The target was a DUF7668 domain-containing protein from Gammaproteobacteria.

Target sequence: MIIEPRAVKDEESAHPIAGSWRPIFRDVVKAFAEDDFELSQVVPGVAPVDPSIASQNRAYVRNYGELLVELPEDTWATSCAQWMGQHWEVLVDLYIKGEGASDLVLTGHINELNGKPQFTVGLIYVP

Starting nanobody (VHH), numbered sequentially along the chain: EVQLVESGGGLVQAGGSLRLSCVASGITDNIGLAAWYRQPPGNERDWVATIFGGILRYADSVKGRFTVSRDNAKNTLYLQMNSLEPEDTATYYCWDEYHQIWGQGTLVTVSS

All structures and binding changes described here were computed predictions, not laboratory measurements.

## Design 1: T50->V

T50, in the nanobody's CDR2, only grazed target Y125. Judged against the starting sequence, T50->V conferred greatly improved predicted binding, and this design became the running best.

Valine made equally slight contact, and nanobody R57 lost a salt bridge to target D93, so the contacts did not explain the gain. Replacing a hydroxyl with a methyl group may have suited the position beside an aromatic ring.

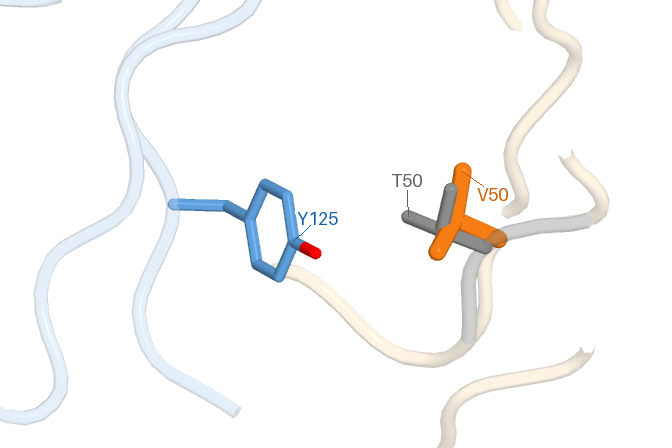
T50->V beside target Y125, with the old side chain in gray, the new one in orange and target residues in blue. These views use one predicted model apiece and draw its polar contacts as dashes; the text goes by what most predictions agree on, which may be fewer bonds.

## Design 2: Y98->F

Y98, in CDR3, lay against target H87 and H109 and hydrogen-bonded to N111. The sequence containing Y98->F was predicted to bind more loosely, so tyrosine stayed.

Phenylalanine kept both histidine contacts but had no hydroxyl to offer N111. That loss may have mattered in this background, even though nanobody V50 settled against target Y125 and R57 regained its salt bridge.

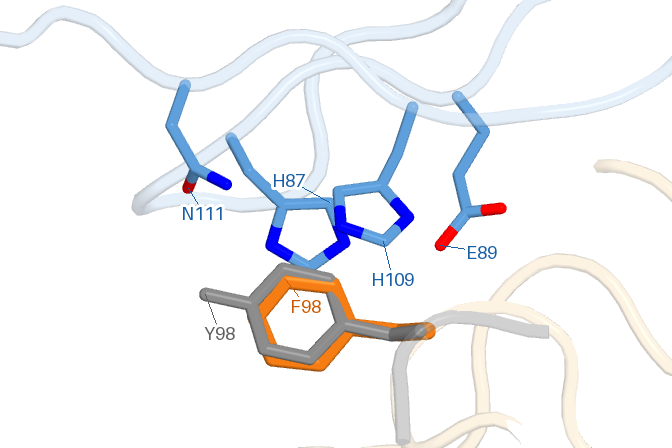
Y98->F with target H87, H109 and N111.

## Design 3: E97->D

E97, in CDR3, rested on target G108 and H109 and hydrogen-bonded to the latter, close to the like charge of target E89. Taken on its own, E97->D appeared to favor binding in the model and joined the running best.

Aspartate remained near E89 but formed hydrogen bonds with both the backbone and side chain of H109. The shorter residue probably fitted this target strand more closely, although nanobody L33 lost contact with target E89 and T107.

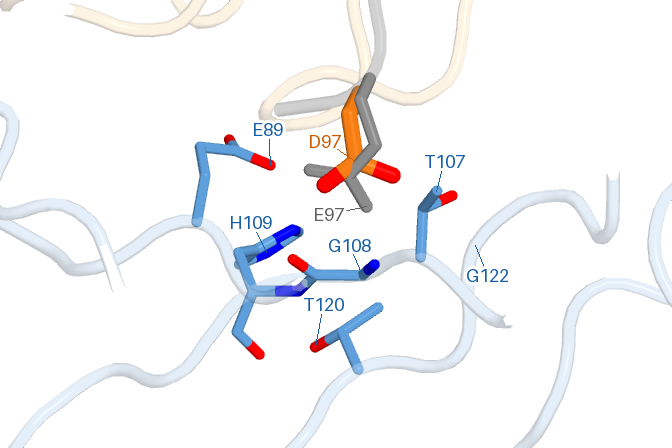
E97->D with target E89, G108 and H109.

## Design 4: G54->E and Y98->R

In CDR2, the backbone of G54 hydrogen-bonded to target Q82, while Y98 in CDR3 contacted target H87, H109 and N111. Judged against the running best, G54->E with Y98->R conferred diminished predicted binding, and neither was kept.

E54 found no stable partner, R98 retained only H87, and nanobody I55 came away from target A14, C80 and L91. Losing either glycine's backbone freedom or tyrosine's ring could have been responsible.

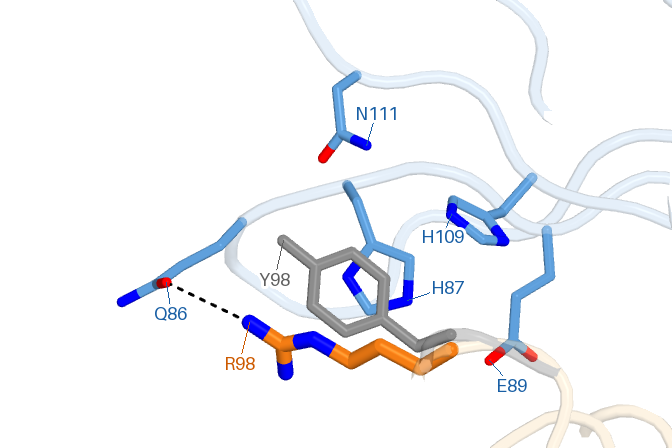
Y98->R with target H87, H109 and N111.

## Design 5: N30->D and F52->L

N30, in CDR1, brushed target Q86, and F52, in CDR2, lay across target Q82, M84 and E89. The sequence containing N30->D and F52->L was predicted to bind about as tightly as the running best and was not adopted.

D30 remained peripheral, while leucine kept phenylalanine's partners and added target L91. Nanobody L33 regained target E89 and T107, but G54 and I55 lost contacts, so the gains and losses may have cancelled.

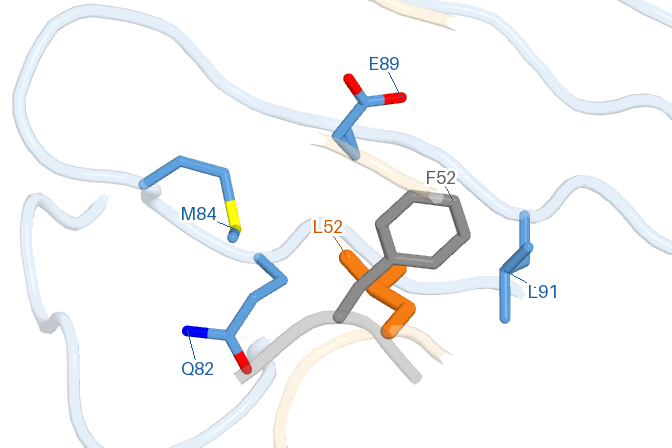
F52->L with target Q82, M84, E89 and L91.

## Design 6: F52->L

This design changed only F52, the CDR2 ring that touched target Q82, M84 and E89. Taken on its own, F52->L appeared roughly binding-neutral in the model, leaving the running best unchanged.

Leucine again reached target L91, with a similar exchange of neighboring contacts, and nanobody R57 hydrogen-bonded to target Y125. This patch seemed to accept an aliphatic side chain as readily as an aromatic one. The comparison also suggested that N30->D had done little.

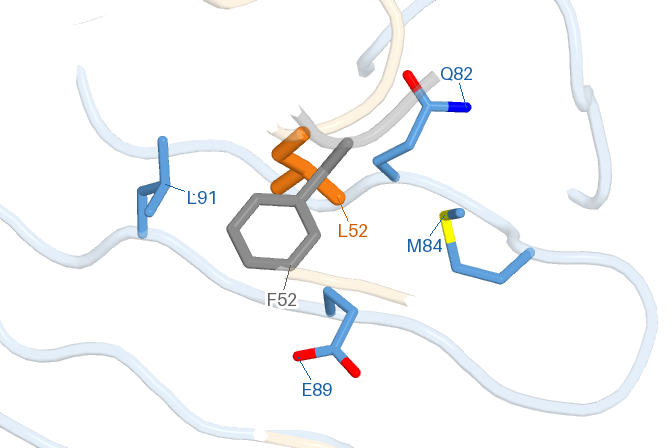
F52->L, as a single mutation, with target Q82, M84, E89 and L91.

## Design 7: R57->K

R57, in CDR2, leaned on target L91 in the running best. Against that design, R57->K conferred diminished predicted binding and was dropped.

Lysine left L91 and only skimmed target Y125, while nanobody G54 and I55 also lost contacts. Positive charge alone was apparently insufficient, perhaps because lysine lacks the flat end group that lets arginine lie against a surface.

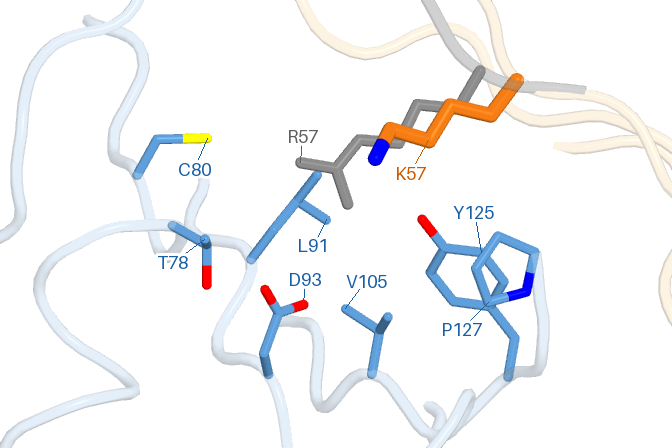
R57->K with target L91, D93, Y125 and P127.

## Design 8: F52->L and R57->H

Within CDR2, F52 contacted target Q82, M84 and E89, and R57 contacted target L91. The sequence containing F52->L and R57->H was predicted to bind more tightly, and both mutations entered the running best.

Leucine added L91 as before. Histidine lay against target Y125 and P127 and hydrogen-bonded to Y125, suggesting that a compact polar ring suited the target's C-terminal end. Because F52->L alone had been neutral, R57->H probably drove the gain, though it may have needed the leucine.

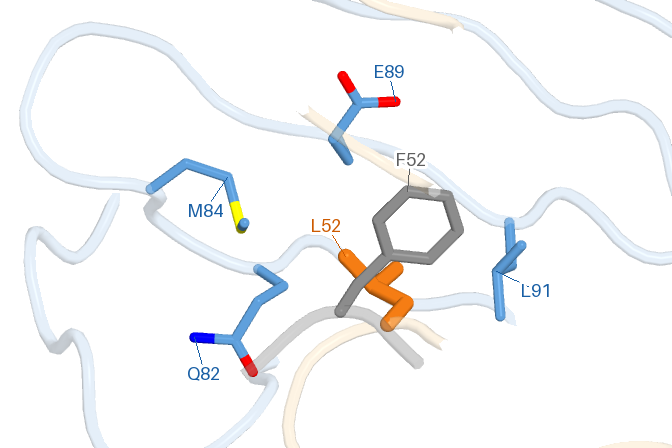
F52->L, from the double mutant, with target Q82, M84, E89 and L91.

## Design 9: L33->H and Q100->F

L33, in CDR1, touched target E89 and T107, with a backbone hydrogen bond to E89. Q100, in CDR3, touched target I53 and hydrogen-bonded to the backbone of V121. Taken together, L33->H and Q100->F appeared to disfavor binding strongly in the model, and both were discarded.

H33 kept leucine's contacts and added a hydrogen bond to E89. F100 shifted to target D50 and T120, giving up the V121 bond. Nanobody D97 also lost contacts with target E89, G108 and H109, so disruption may have spread beyond the mutated sites.

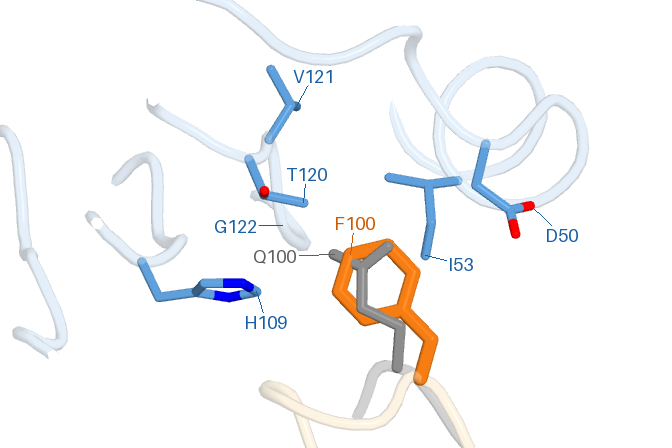
Q100->F, from the double mutant, with target D50, I53, T120 and V121.

## Design 10: Q100->F

Here only Q100 changed, the CDR3 residue linking target I53 and the V121 backbone. Judged against the running best, Q100->F conferred diminished predicted binding, so glutamine stayed.

The ring spread over target D50, I53, H109, T120 and V121 but could not hydrogen-bond. Broader contact apparently failed to compensate for leaving a backbone group without its partner. The drop was smaller than in design 9, implying that L33->H had added harm there.

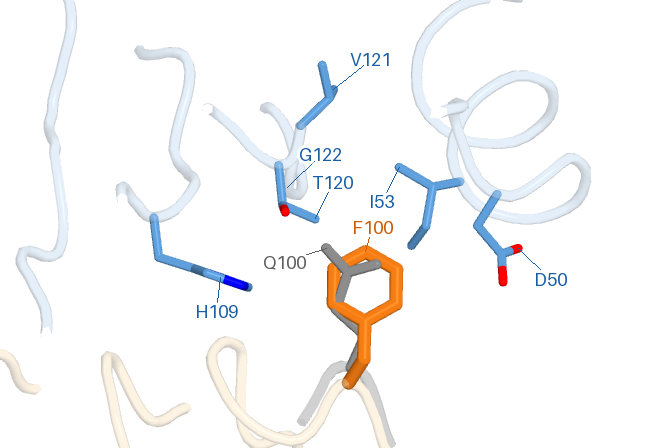
Q100->F with target D50, I53, H109, T120 and V121.

## Design 11: W95->K

W95, at the base of CDR3, lay against target I53 and L123. The sequence containing W95->K was predicted to bind far more loosely and was set aside.

No reliable binding arrangement emerged, so lysine's contacts could not be described. A flexible, charged side chain was probably a poor substitute for a broad ring facing hydrophobic residues.

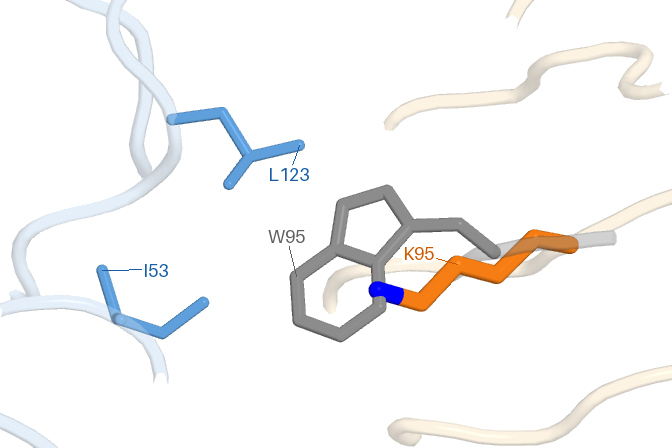
W95->K with target I53 and L123.

## Design 12: D97->N

D97, in CDR3, hydrogen-bonded to target H109 and touched G108 and the similarly charged E89. Taken on its own, D97->N appeared to disfavor binding in the model, and aspartate was retained.

Asparagine hydrogen-bonded to E89 and the G108 backbone but abandoned H109, and nanobody L52 lost target M84. Engaging H109 seemed to be worth more than relieving the charge repulsion.

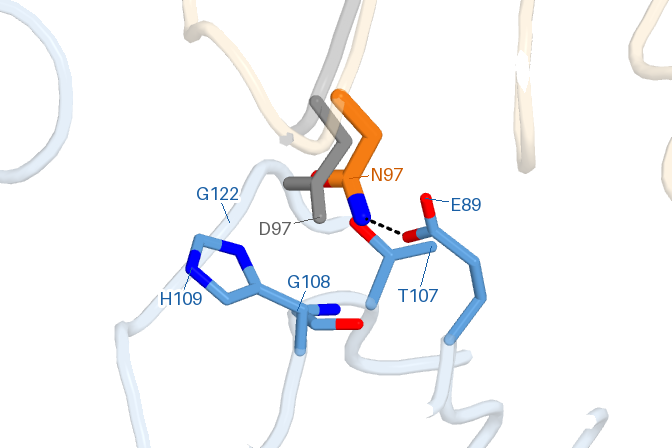
D97->N with target E89, G108 and H109.

## Design 13: Y98->F

Y98 still contacted target H87, H109 and N111, hydrogen-bonding to the last, but the nanobody now also carried D97, L52 and H57. Judged against the running best, Y98->F conferred essentially no change in predicted binding and was not carried forward.

Phenylalanine again kept the histidines and lost N111. The contrast with design 2 suggested that this hydrogen bond was dispensable in the newer background, a reminder that a mutation's effect can depend on the rest of the sequence.

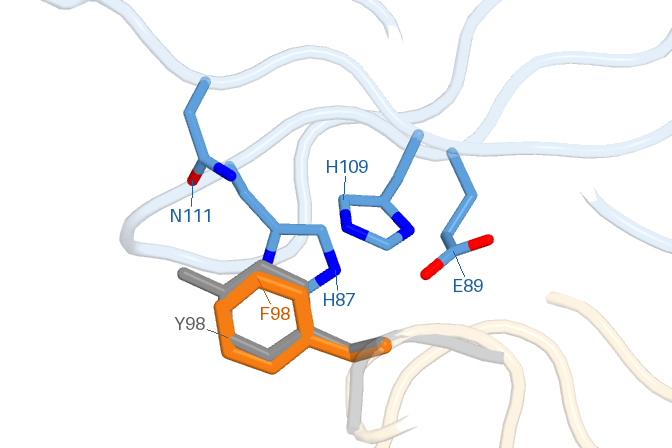
Y98->F in the newer background, with target H87, H109 and N111.

## Design 14: W95->I

The CDR3 ring of W95 spanned target I53, in a helix, and L123, in a strand. The sequence containing W95->I was predicted to bind far more loosely, so tryptophan remained.

Isoleucine reached only L123, and nanobody D97 lost contacts with target E89, G108 and H109. Together with the lysine result, this suggested that the site needed tryptophan's breadth as well as its hydrophobicity, perhaps also to hold CDR3 in place.

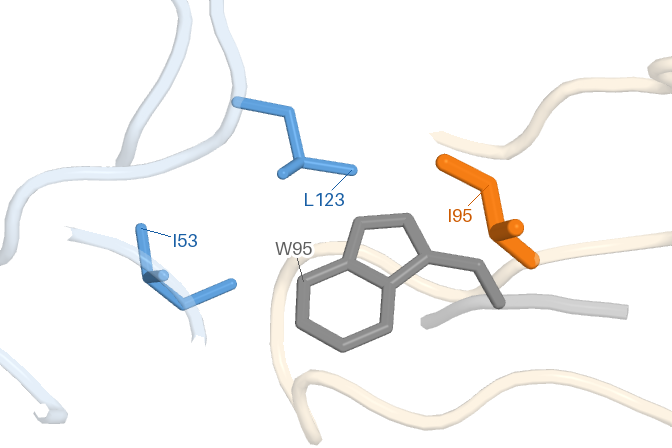
W95->I with target I53 and L123.

## Design 15: V50->T and Y98->E

V50, in CDR2, rested on target Y125, and Y98, in CDR3, met target H87, H109 and N111. Taken together, V50->T and Y98->E appeared to disfavor binding in the model, and neither was kept.

Threonine still touched Y125, whereas glutamate retained only H87, as arginine had. Since V50->T reversed an earlier large gain, the decline could not be assigned to Y98->E alone.

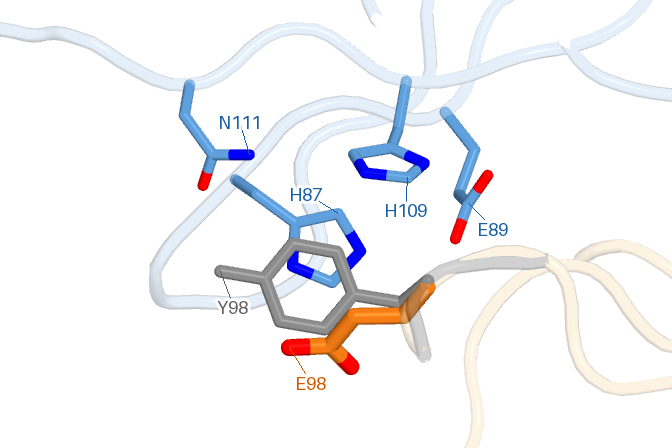
Y98->E with target H87, E89, H109 and N111.

## Design 16: L52->P

L52, in CDR2, covered target Q82, M84, E89 and L91. Judged against the running best, L52->P conferred greatly diminished predicted binding and was rejected.

Proline kept only E89. Nanobody G53 gained a backbone hydrogen bond to that residue, but L33 lost its hold on target E89 and T107. Proline probably lacked the reach of leucine or phenylalanine, and its constrained backbone may have reshaped the loop.

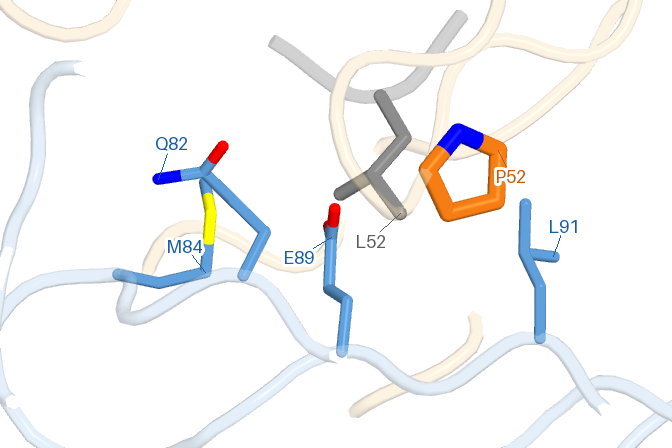
L52->P with target Q82, M84, E89 and L91.

## Design 17: I55->Y

I55, in CDR2, made a hydrophobic contact with target L91. The sequence containing I55->Y was predicted to bind more loosely, and isoleucine stayed.

Tyrosine preserved that contact and added a hydrogen bond to target Y125, so the contacts did not account for the decline. A bulky ring may simply have fitted less comfortably.

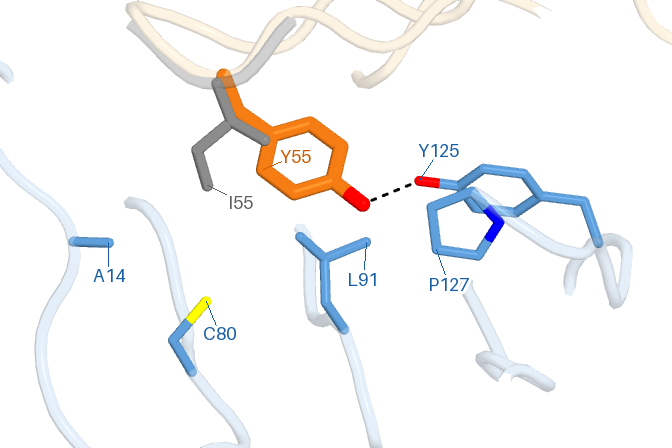
I55->Y with target L91 and Y125.

## Design 18: Y98->L

Y98, in CDR3, sat against target H87 and H109 while hydrogen-bonding to N111. Taken on its own, Y98->L appeared roughly binding-neutral in the model, and the running best kept tyrosine.

Like phenylalanine, leucine held both histidines without reaching N111. In this background, an uncharged side chain large enough to cover H87 and H109 seemed sufficient, even without a ring.

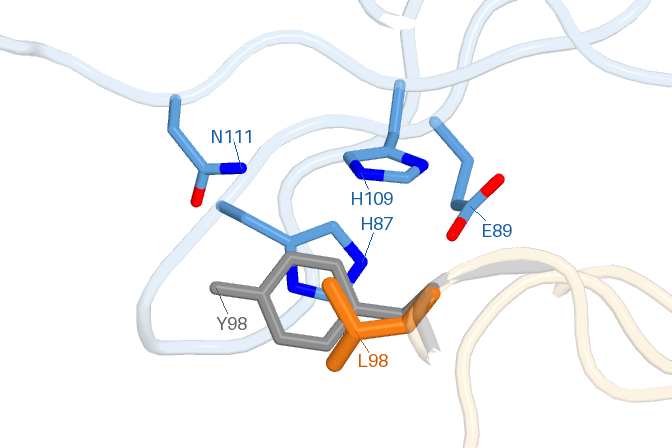
Y98->L with target H87, H109 and N111.

## Design 19: I55->W

The CDR2 residue I55 had target L91 as its partner. Judged against the running best, I55->W conferred greatly diminished predicted binding and was not retained.

Tryptophan touched target C80 as well as L91, but the surrounding interface rearranged. Nanobody I31, L52 and G53 gained contacts, while L33 lost target E89 and T107. With tryptophan faring worse than tyrosine, excess bulk was a plausible cause.

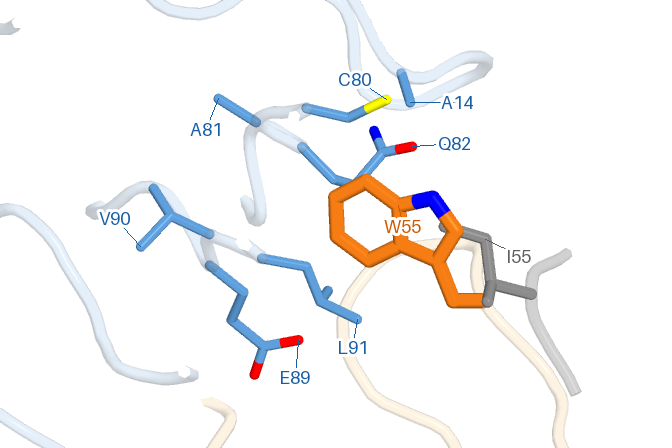
I55->W with target C80, E89 and L91.

## What the predictions favored

The best design overall was design 8, carrying T50->V, F52->L, R57->H and E97->D. Its interface was modelled with confidence, and its predicted binding was far better than that of the starting nanobody.

Final sequence: EVQLVESGGGLVQAGGSLRLSCVASGITDNIGLAAWYRQPPGNERDWVAVILGGILHYADSVKGRFTVSRDNAKNTLYLQMNSLEPEDTATYYCWDDYHQIWGQGTLVTVSS

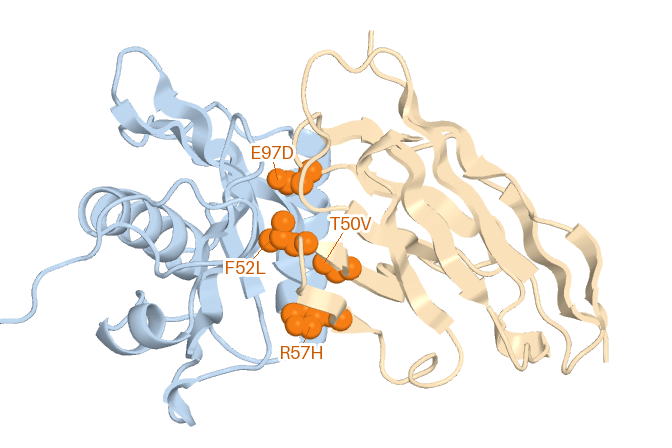
The final complex, with the target in pale blue, the nanobody in pale orange and the mutated side chains as orange spheres.

In CDR3, the predictions favored a broad tryptophan at 95 across target I53 and L123, a short aspartate at 97 bonded to target H109, and glutamine at 100 bonded to the target V121 backbone. Position 98 accepted tyrosine, phenylalanine or leucine over target H87 and H109 in the final background, with tyrosine the safest across backgrounds.

In CDR2, they favored valine at 50 and histidine at 57 beside target Y125, leucine at 52 over target Q82, M84, E89 and L91, and a modestly sized isoleucine at 55. CDR1 L33 held target E89 and T107. Framework W47 covered target Y125 through P127, and framework Y37 and W102 met target L123, although these framework positions were never varied.

The predictions argued against lysine or isoleucine at 95, asparagine at 97, phenylalanine at 100, proline at 52, lysine at 57 and large aromatics at 55. Histidine at 33, glutamate at 54 and charged residues at 98 also looked unpromising, but were seen only in double mutants. Overall, the modelled target favored side chains of the right size with well-placed hydrogen bonds over added bulk.